# Substitutions in a nanobody against a carboxypeptidase regulatory-like domain

The target is a carboxypeptidase regulatory-like domain-containing protein from Isosphaeraceae: MILDRRAAMLAALLLPFAGSGCGGVPEAAAKLSTTVPVQGKVTYKGKPLTHGTVVFEPDAGREAHGEIGPDGGYTLSTFKAGDGAVAGKHRISISGLNKKDLPLKYHAPSSSAIEFEVGADKSDYPIDLK

The starting nanobody, numbered sequentially along its chain, is: QVQLQESGGGLVQAGGSLRLSCAASGSISSFNILDWDRQAPGKQRELVATINSRGKISYADSVKGRFTISRDNAKNTVYLQMNSLKPEDTAVYYCNAAKYVRGNIVDNYWGQGTQVTVSS

Structure prediction before any mutation:
Amino acid sequence: MILDRRAAMLAALLLPFAGSGCGGVPEAAAKLSTTVPVQGKVTYKGKPLTHGTVVFEPDAGREAHGEIGPDGGYTLSTFKAGDGAVAGKHRISISGLNKKDLPLKYHAPSSSAIEFEVGADKSDYPIDLK
Amino acid sequence: QVQLQESGGGLVQAGGSLRLSCAASGSISSFNILDWDRQAPGKQRELVATINSRGKISYADSVKGRFTISRDNAKNTVYLQMNSLKPEDTAVYYCNAAKYVRGNIVDNYWGQGTQVTVSS
């Protein structure tokens, strides 16, 4: 197979689908395969970051990444561009910056101490690094 | 370009075990994400297990406690150990390797899949 890039997990977008009226789908399986939109801005000491990458690492499911633009804005991708992140609790980190520009604790989800509960009820997740 | 090839599928009775392998034609150590997915006939493809570059692992609730994902970077191989198999686990299983650059998906490779059939 020369190109396997089109086998993206489009099926993950079908929860809740028409089958919910008839067949039911396990909520946990749907959670890992379905994303919700996530975007926001990243600031450090009150100023927008202008590059780097936001990483959302969930308790369950595949992680999401988003490039930080010149205004500090980011939009997450998990399975395809712009599709967001799986619902649930996420630990946040910022990669692609050196420790001179951003303290190392923010570079890993285990040390950043930043958590969000991602859900369908909101899409804006500002990140204020201190 | 990296090619992925799954193996280890087959027919097994309920309660049995199988170990799936996903052999990569190149290094898997640089990928952010290594996944196992499955698709049953007439159903949507679902994520079964994922392991990231930091070693964090998670599973779909339907397989938690029964399936174990692992990786061997020296052999460029990802594994899925499947124990206590149920008829509901019948599906084609696919491995996936994905890499992000600056938050954008730049490499997203899939294998052709391996059939797992669990008889009652």

Every structure here, and every gain, loss or lack of change in binding, is a computational estimate rather than a measurement.

1. Which way does binding move with R54A in the binder's CDR2? It is predicted to deteriorate sharply. Arg54 forms salt bridges with the target's Glu57 and Glu63 and rests against its Pro109, whereas alanine keeps no lasting contact. The binder also shifts, and its Thr50 leaves target Gly61. A long, positive side chain seems to anchor this loop to the acidic pair, so the starting design stays.

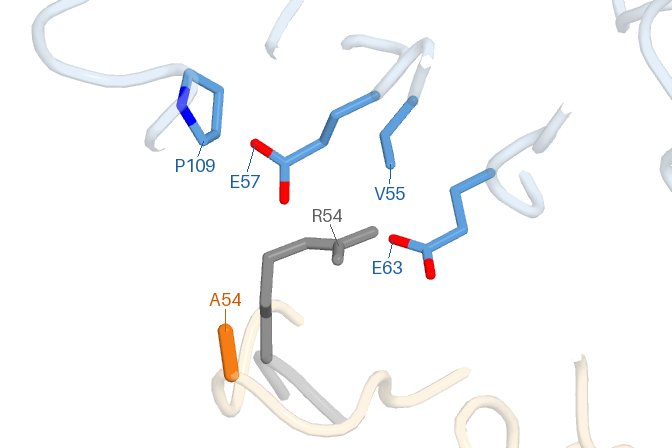
R54A beside target Val55, Glu57, Glu63 and Pro109, with the old side chain in gray, the new one in orange and target residues in blue. Dashes in these pictures mark polar contacts in a single prediction; the text goes by what most predictions agree on, which may be fewer bonds.

2. Are K56H, S58Y, N104R and N108E worth making together? Probably not, as binding is predicted to fall steeply. Binder Glu108 gains a salt bridge to target Arg62, but His56 loses lysine's hold on target Asp59, Tyr58 loses serine's hydrogen bond to the backbone of target Gly61, and Arg104 touches target Glu67 without asparagine's hydrogen bond. In the shifted pose the losses may outweigh the gains, and none of the four is kept.

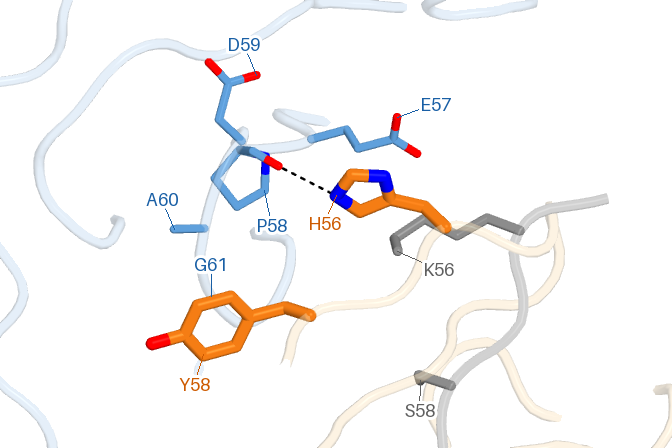
K56H and S58Y beside the target stretch from Glu57 to Gly61.

3. Is binding worse or better with N52K and R102Y? Much worse, by prediction. Binder Asn52 hydrogen-bonds to target Glu57 and Glu63, and binder Arg102 lies against target Glu67. The candidate cannot be placed reliably on the target, so its contacts are unknown. Lysine's charge suits glutamates, but it may lack the fit of a short amide. The pair is dropped.

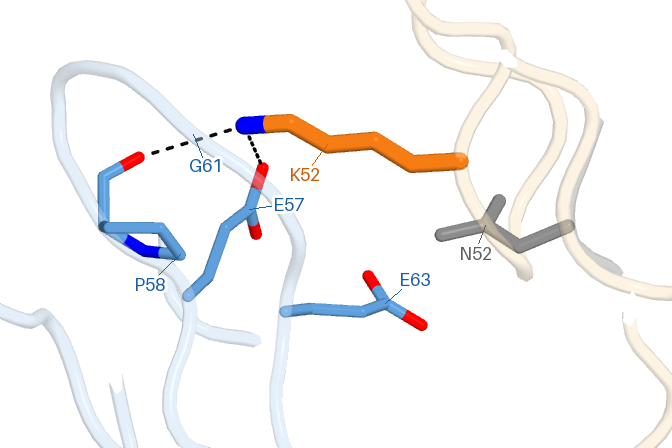
N52K with target Glu57, Pro58, Gly61 and Glu63.

4. Is the nanobody a worse binder after I33L and Y109R? Yes, it is predicted to bind worse. Leu33 touches target Arg62 and Glu63 as isoleucine does, and binder position 109 makes no stable contact either way. However, the pose moves: binder Ser53 gains hydrogen bonds to target Glu63 while binder Arg54 loses both salt bridges. That exchange plausibly explains the decline, and the starting design stands.

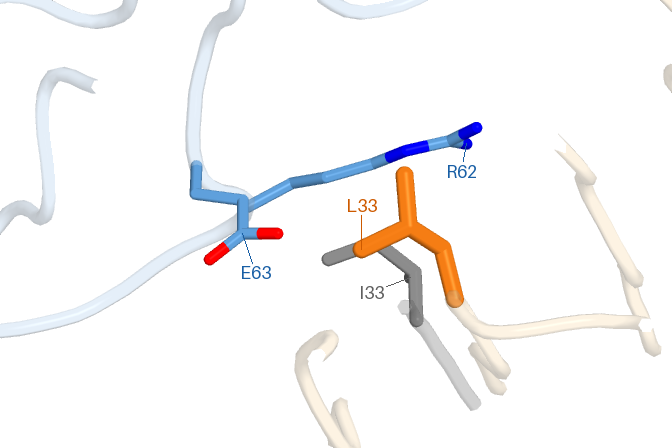
I33L with target Arg62 and Glu63.

5. Do K56P, S58V, Y59F and Y100I bring stronger binding? No, predicted binding weakens greatly, and no trustworthy arrangement of the complex emerges. The binder's Lys56, Ser58 and Tyr100 hydrogen-bond to the target backbone at Asp59, Gly61 and Thr78, respectively, while its Tyr59 only grazes target Leu32. Nonpolar side chains cannot supply such bonds, and proline may distort CDR2, but the effects cannot be separated. All four are discarded.

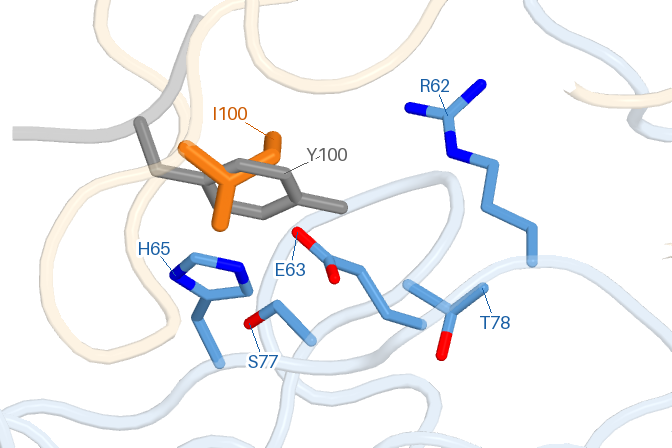
Y100I, laid onto the earlier design's pose, with target Arg62, Glu63, His65, Ser77 and Thr78.

6. In which direction does Y100F take binding? Upward: it is predicted to improve. Removing the hydroxyl from this CDR3 residue costs the hydrogen bond to the backbone of target Thr78. Yet the ring stays against target His65 and, as the pose adjusts, also settles against the target's Ser77 and Thr78. The site apparently values a well-seated ring above that bond. This candidate becomes the best design so far.

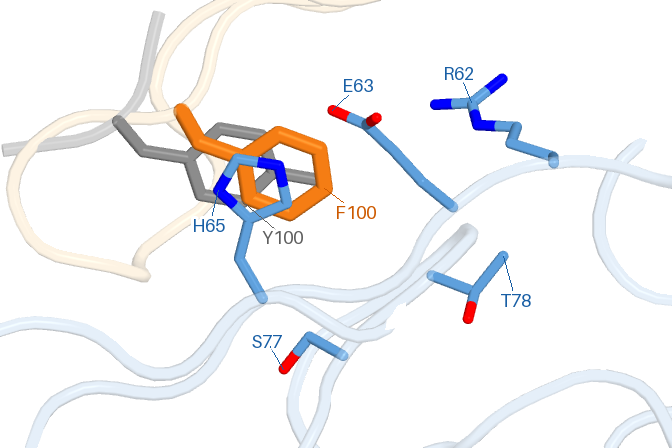
Y100F with target Arg62, Glu63, His65, Ser77 and Thr78.

7. Would N52D, S58N, F100L and R102H be worthwhile? Probably not; a large fall in binding is predicted. With no dependable pose, only the old contacts offer clues. Asp52 would put a negative charge where asparagine bonds to target Glu57 and Glu63. Asn58 lengthens a side chain close to the target backbone, and Leu100 gives up the ring against target His65. Any of these could hurt, and the Y100F design stays.

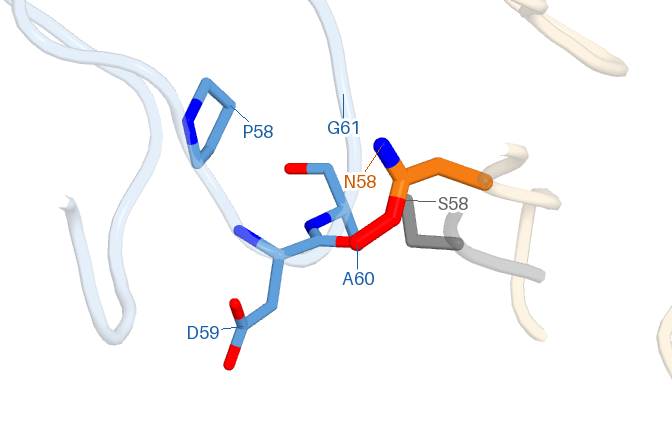
S58N with target Pro58, Asp59, Ala60 and Gly61.

8. Do F100T and N108D make binding worse or better? Far worse, the prediction says. Binder Thr100 still meets target His65 but loses phenylalanine's contacts with target Ser77 and Thr78. Binder position 108 only brushes the target before and after. The lost aromatic surface is therefore the likelier cause, although the pose also moves, and neither substitution is retained.

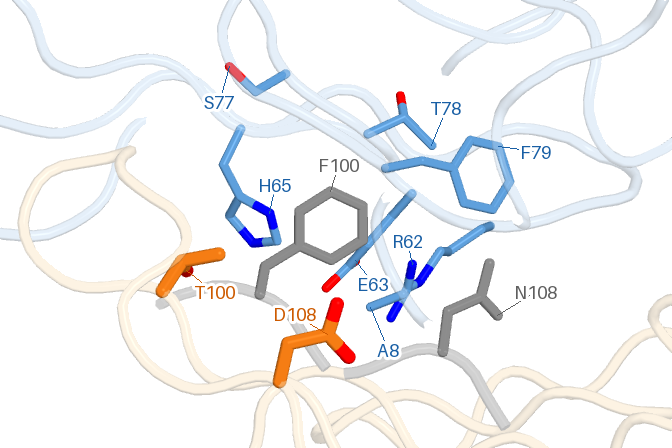
F100T and N108D with target residues including Arg62, His65, Ser77, Thr78 and Phe79.

9. Does a candidate with I33L, D35Y, N96V and G103M bind worse than the best design so far? Yes, it is predicted to bind much worse, and its position on the target is uncertain. The binder's Asp35 and Asn96 hold target Arg62 by a salt bridge and a hydrogen bond, with its Ile33 alongside, so three partners of one arginine change at once. Methionine may also crowd the spot where binder Gly103 skims the target. The set is rejected.

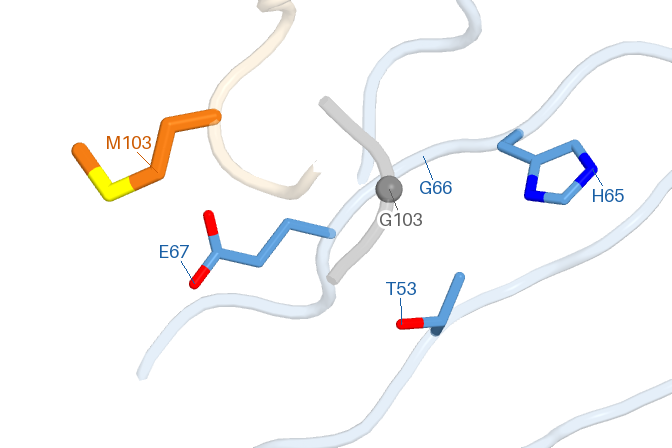
G103M, laid onto the earlier design's pose, with target Thr53, His65, Gly66 and Glu67.

10. Does stronger binding result from I33V and N104R? Yes, stronger binding is predicted. In CDR1, the smaller Val33 keeps the contacts with target Arg62 and Glu63. In CDR3, Arg104 turns a hydrogen bond with target Glu67 into a salt bridge. That charge pairing is a plausible reason, though valine may contribute, and the same arginine forms no bridge in the second candidate. Both substitutions join Y100F in the best design so far.

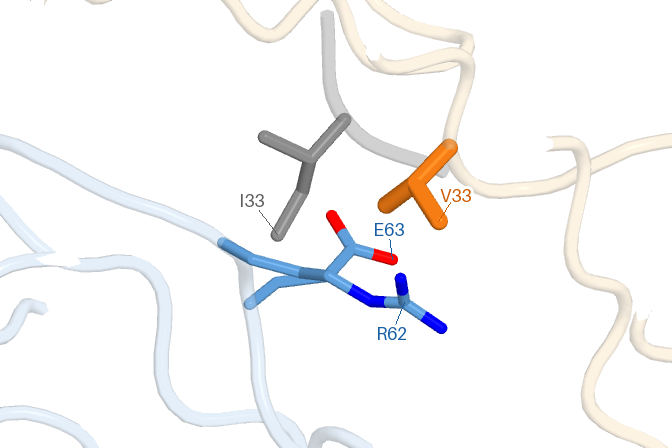
I33V with target Arg62 and Glu63.

11. How does binding change with S30R, I105L, D107E and Y109S? It is predicted to improve. Binder positions 30, 107 and 109 have no persistent target contact before or after, and Leu105 keeps target Lys80 while releasing target Ser77 and Phe79. Elsewhere, binder Asn32 now meets target His65, and binder Asn108 hydrogen-bonds to the backbone of target Phe79. The substituted residues' own contacts do not explain the gain, which may be indirect. All four are carried forward.

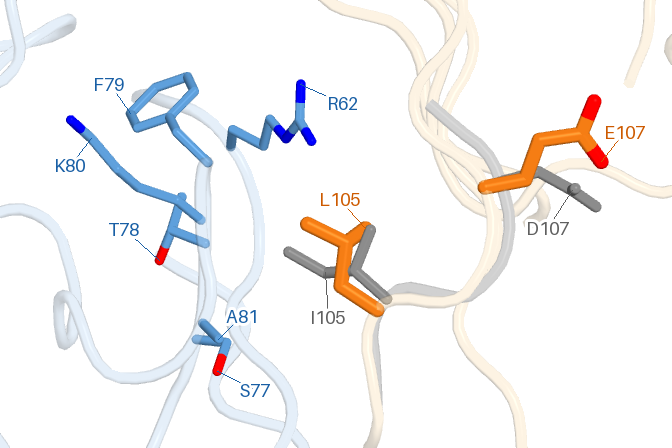
I105L and D107E with target Arg62 and the stretch from Ser77 to Ala81.

12. Is it worth adding N52S and L105R? Probably not, since binding is expected to drop a long way. No reliable complex is obtained. Serine may be too short to bridge target Glu57 and Glu63 as binder Asn52 does, and Arg105 would bring a positive charge to where leucine lies against target Lys80. Neither is adopted.

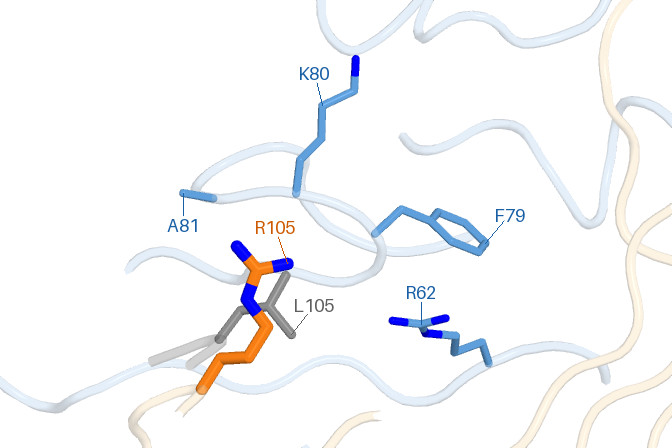
L105R, laid onto the earlier design's pose, with target Arg62, Phe79, Lys80 and Ala81.

13. Is binding worse or better with D35Q and N108S? Neither; it is predicted to stay about the same. Binder Gln35 holds target Arg62 by a hydrogen bond in place of the salt bridge, and binder Ser108 loses the bond to the backbone of target Phe79. Either those interactions are dispensable or new contacts compensate, such as binder Ser58 nestling against target Gly61. The best design so far is unchanged.

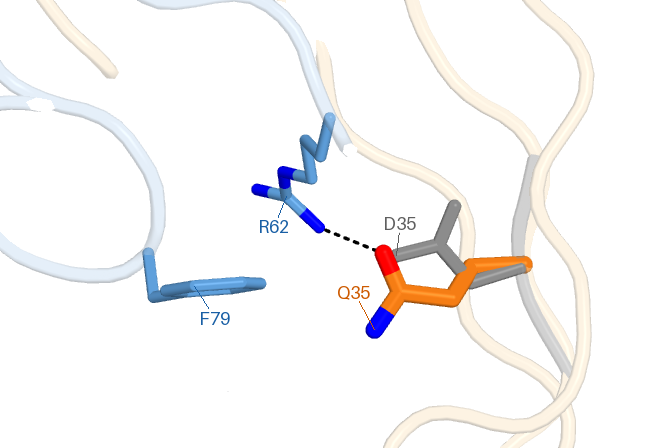
D35Q with target Arg62 and Phe79.

14. Do N32T, R54F, R104G and E107I leave a poorer binder? Yes, modelled binding is worse. Phe54 lies against target Val55 and Pro109 but cannot form arginine's salt bridges. Gly104 gives up the bridge to target Glu67, bonding through its backbone to target Ser77 instead. Thr32 only skims target His65, and binder position 107 still has no stable partner. The lost charge pairs probably outweigh the new contacts of the shifted pose, and the candidate is set aside.

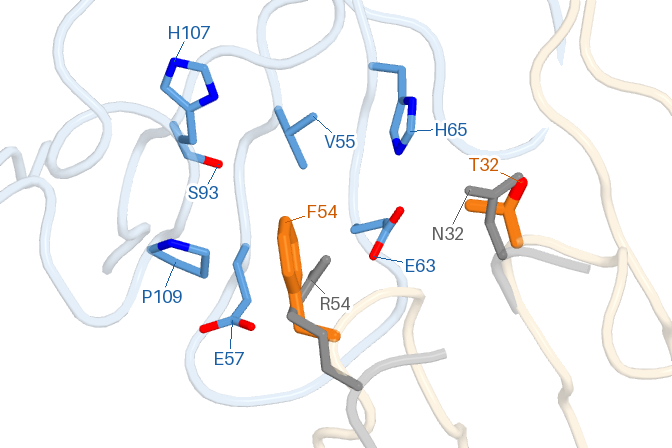
R54F and N32T with target residues including Val55, Glu57, Glu63, His65 and Pro109.

15. Does G103S strengthen binding? No, computed binding weakens markedly. Where glycine makes only glancing contact, serine presses against target His65, Gly66 and Glu67 and hydrogen-bonds to that glutamate's backbone. But the binder's Arg104, Leu105 and Asn108 lose their respective links to the target's Glu67, Lys80 and Phe79. Even a small side chain here seems to unseat the neighbouring part of CDR3, so glycine stays.

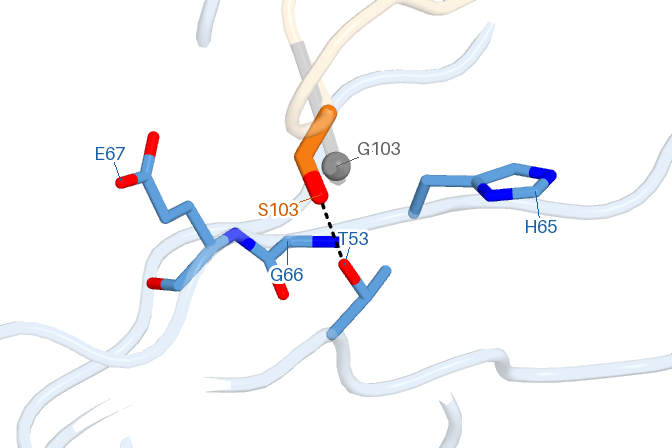
G103S with target Thr53, His65, Gly66 and Glu67.

16. Which way do V33I and T50F send binding? It is predicted to deteriorate severely. Restoring binder Ile33 preserves contact with target Arg62 and Glu63, and binder Phe50 reaches target Arg62 as well as threonine's partner, Gly61. However, the binder moves, and its Lys56 and Ser58 no longer rest against target Asp59 and Ala60. The bulky ring may be wedging CDR2 away. Neither substitution is kept.

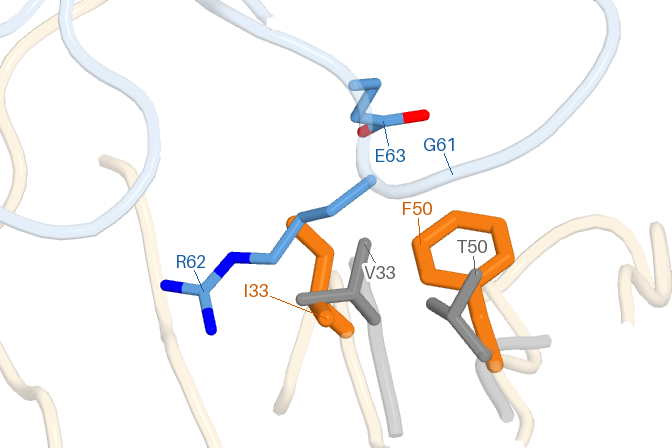
V33I and T50F with target Gly61, Arg62 and Glu63.

The best design overall is the eleventh candidate, which carries S30R, I33V, Y100F, N104R, I105L, D107E and Y109S. Its interface is confidently modelled, and it is predicted to bind far better than the starting nanobody.

Its sequence is: QVQLQESGGGLVQAGGSLRLSCAASGSISRFNVLDWDRQAPGKQRELVATINSRGKISYADSVKGRFTISRDNAKNTVYLQMNSLKPEDTAVYYCNAAKFVRGRLVENSWGQGTQVTVSS

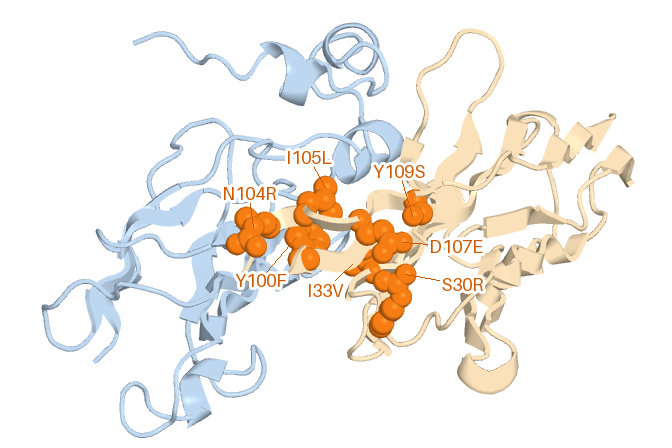
The whole final complex, with the target in pale blue, the binder in pale orange and side chains that differ from the start as orange spheres.

What, then, does this target want from a binder? In CDR2, the predictions favor Asn52 and Arg54 facing the target's Glu57 and Glu63, with the binder's Lys56 and compact Thr50 and Ser58 following the target stretch from Asp59 to Gly61. Around target Arg62, they favor a small aliphatic residue at binder position 33 and polar partners at 35 and 96, although a charge at 35 appears optional. In CDR3, they favor phenylalanine at 100 against target His65, Ser77 and Thr78, glycine at 103, arginine at 104 opposite target Glu67, and an aliphatic residue at 105.

The evidence is most direct at binder positions 54, 100 and 103, where substitutions are made alone; the rest is inferred from combinations. The predictions argue against removing the partners of the target's glutamates, shrinking the ring at 100, or adding bulk at 50 or 103, where a new local contact can come at the expense of its neighbours.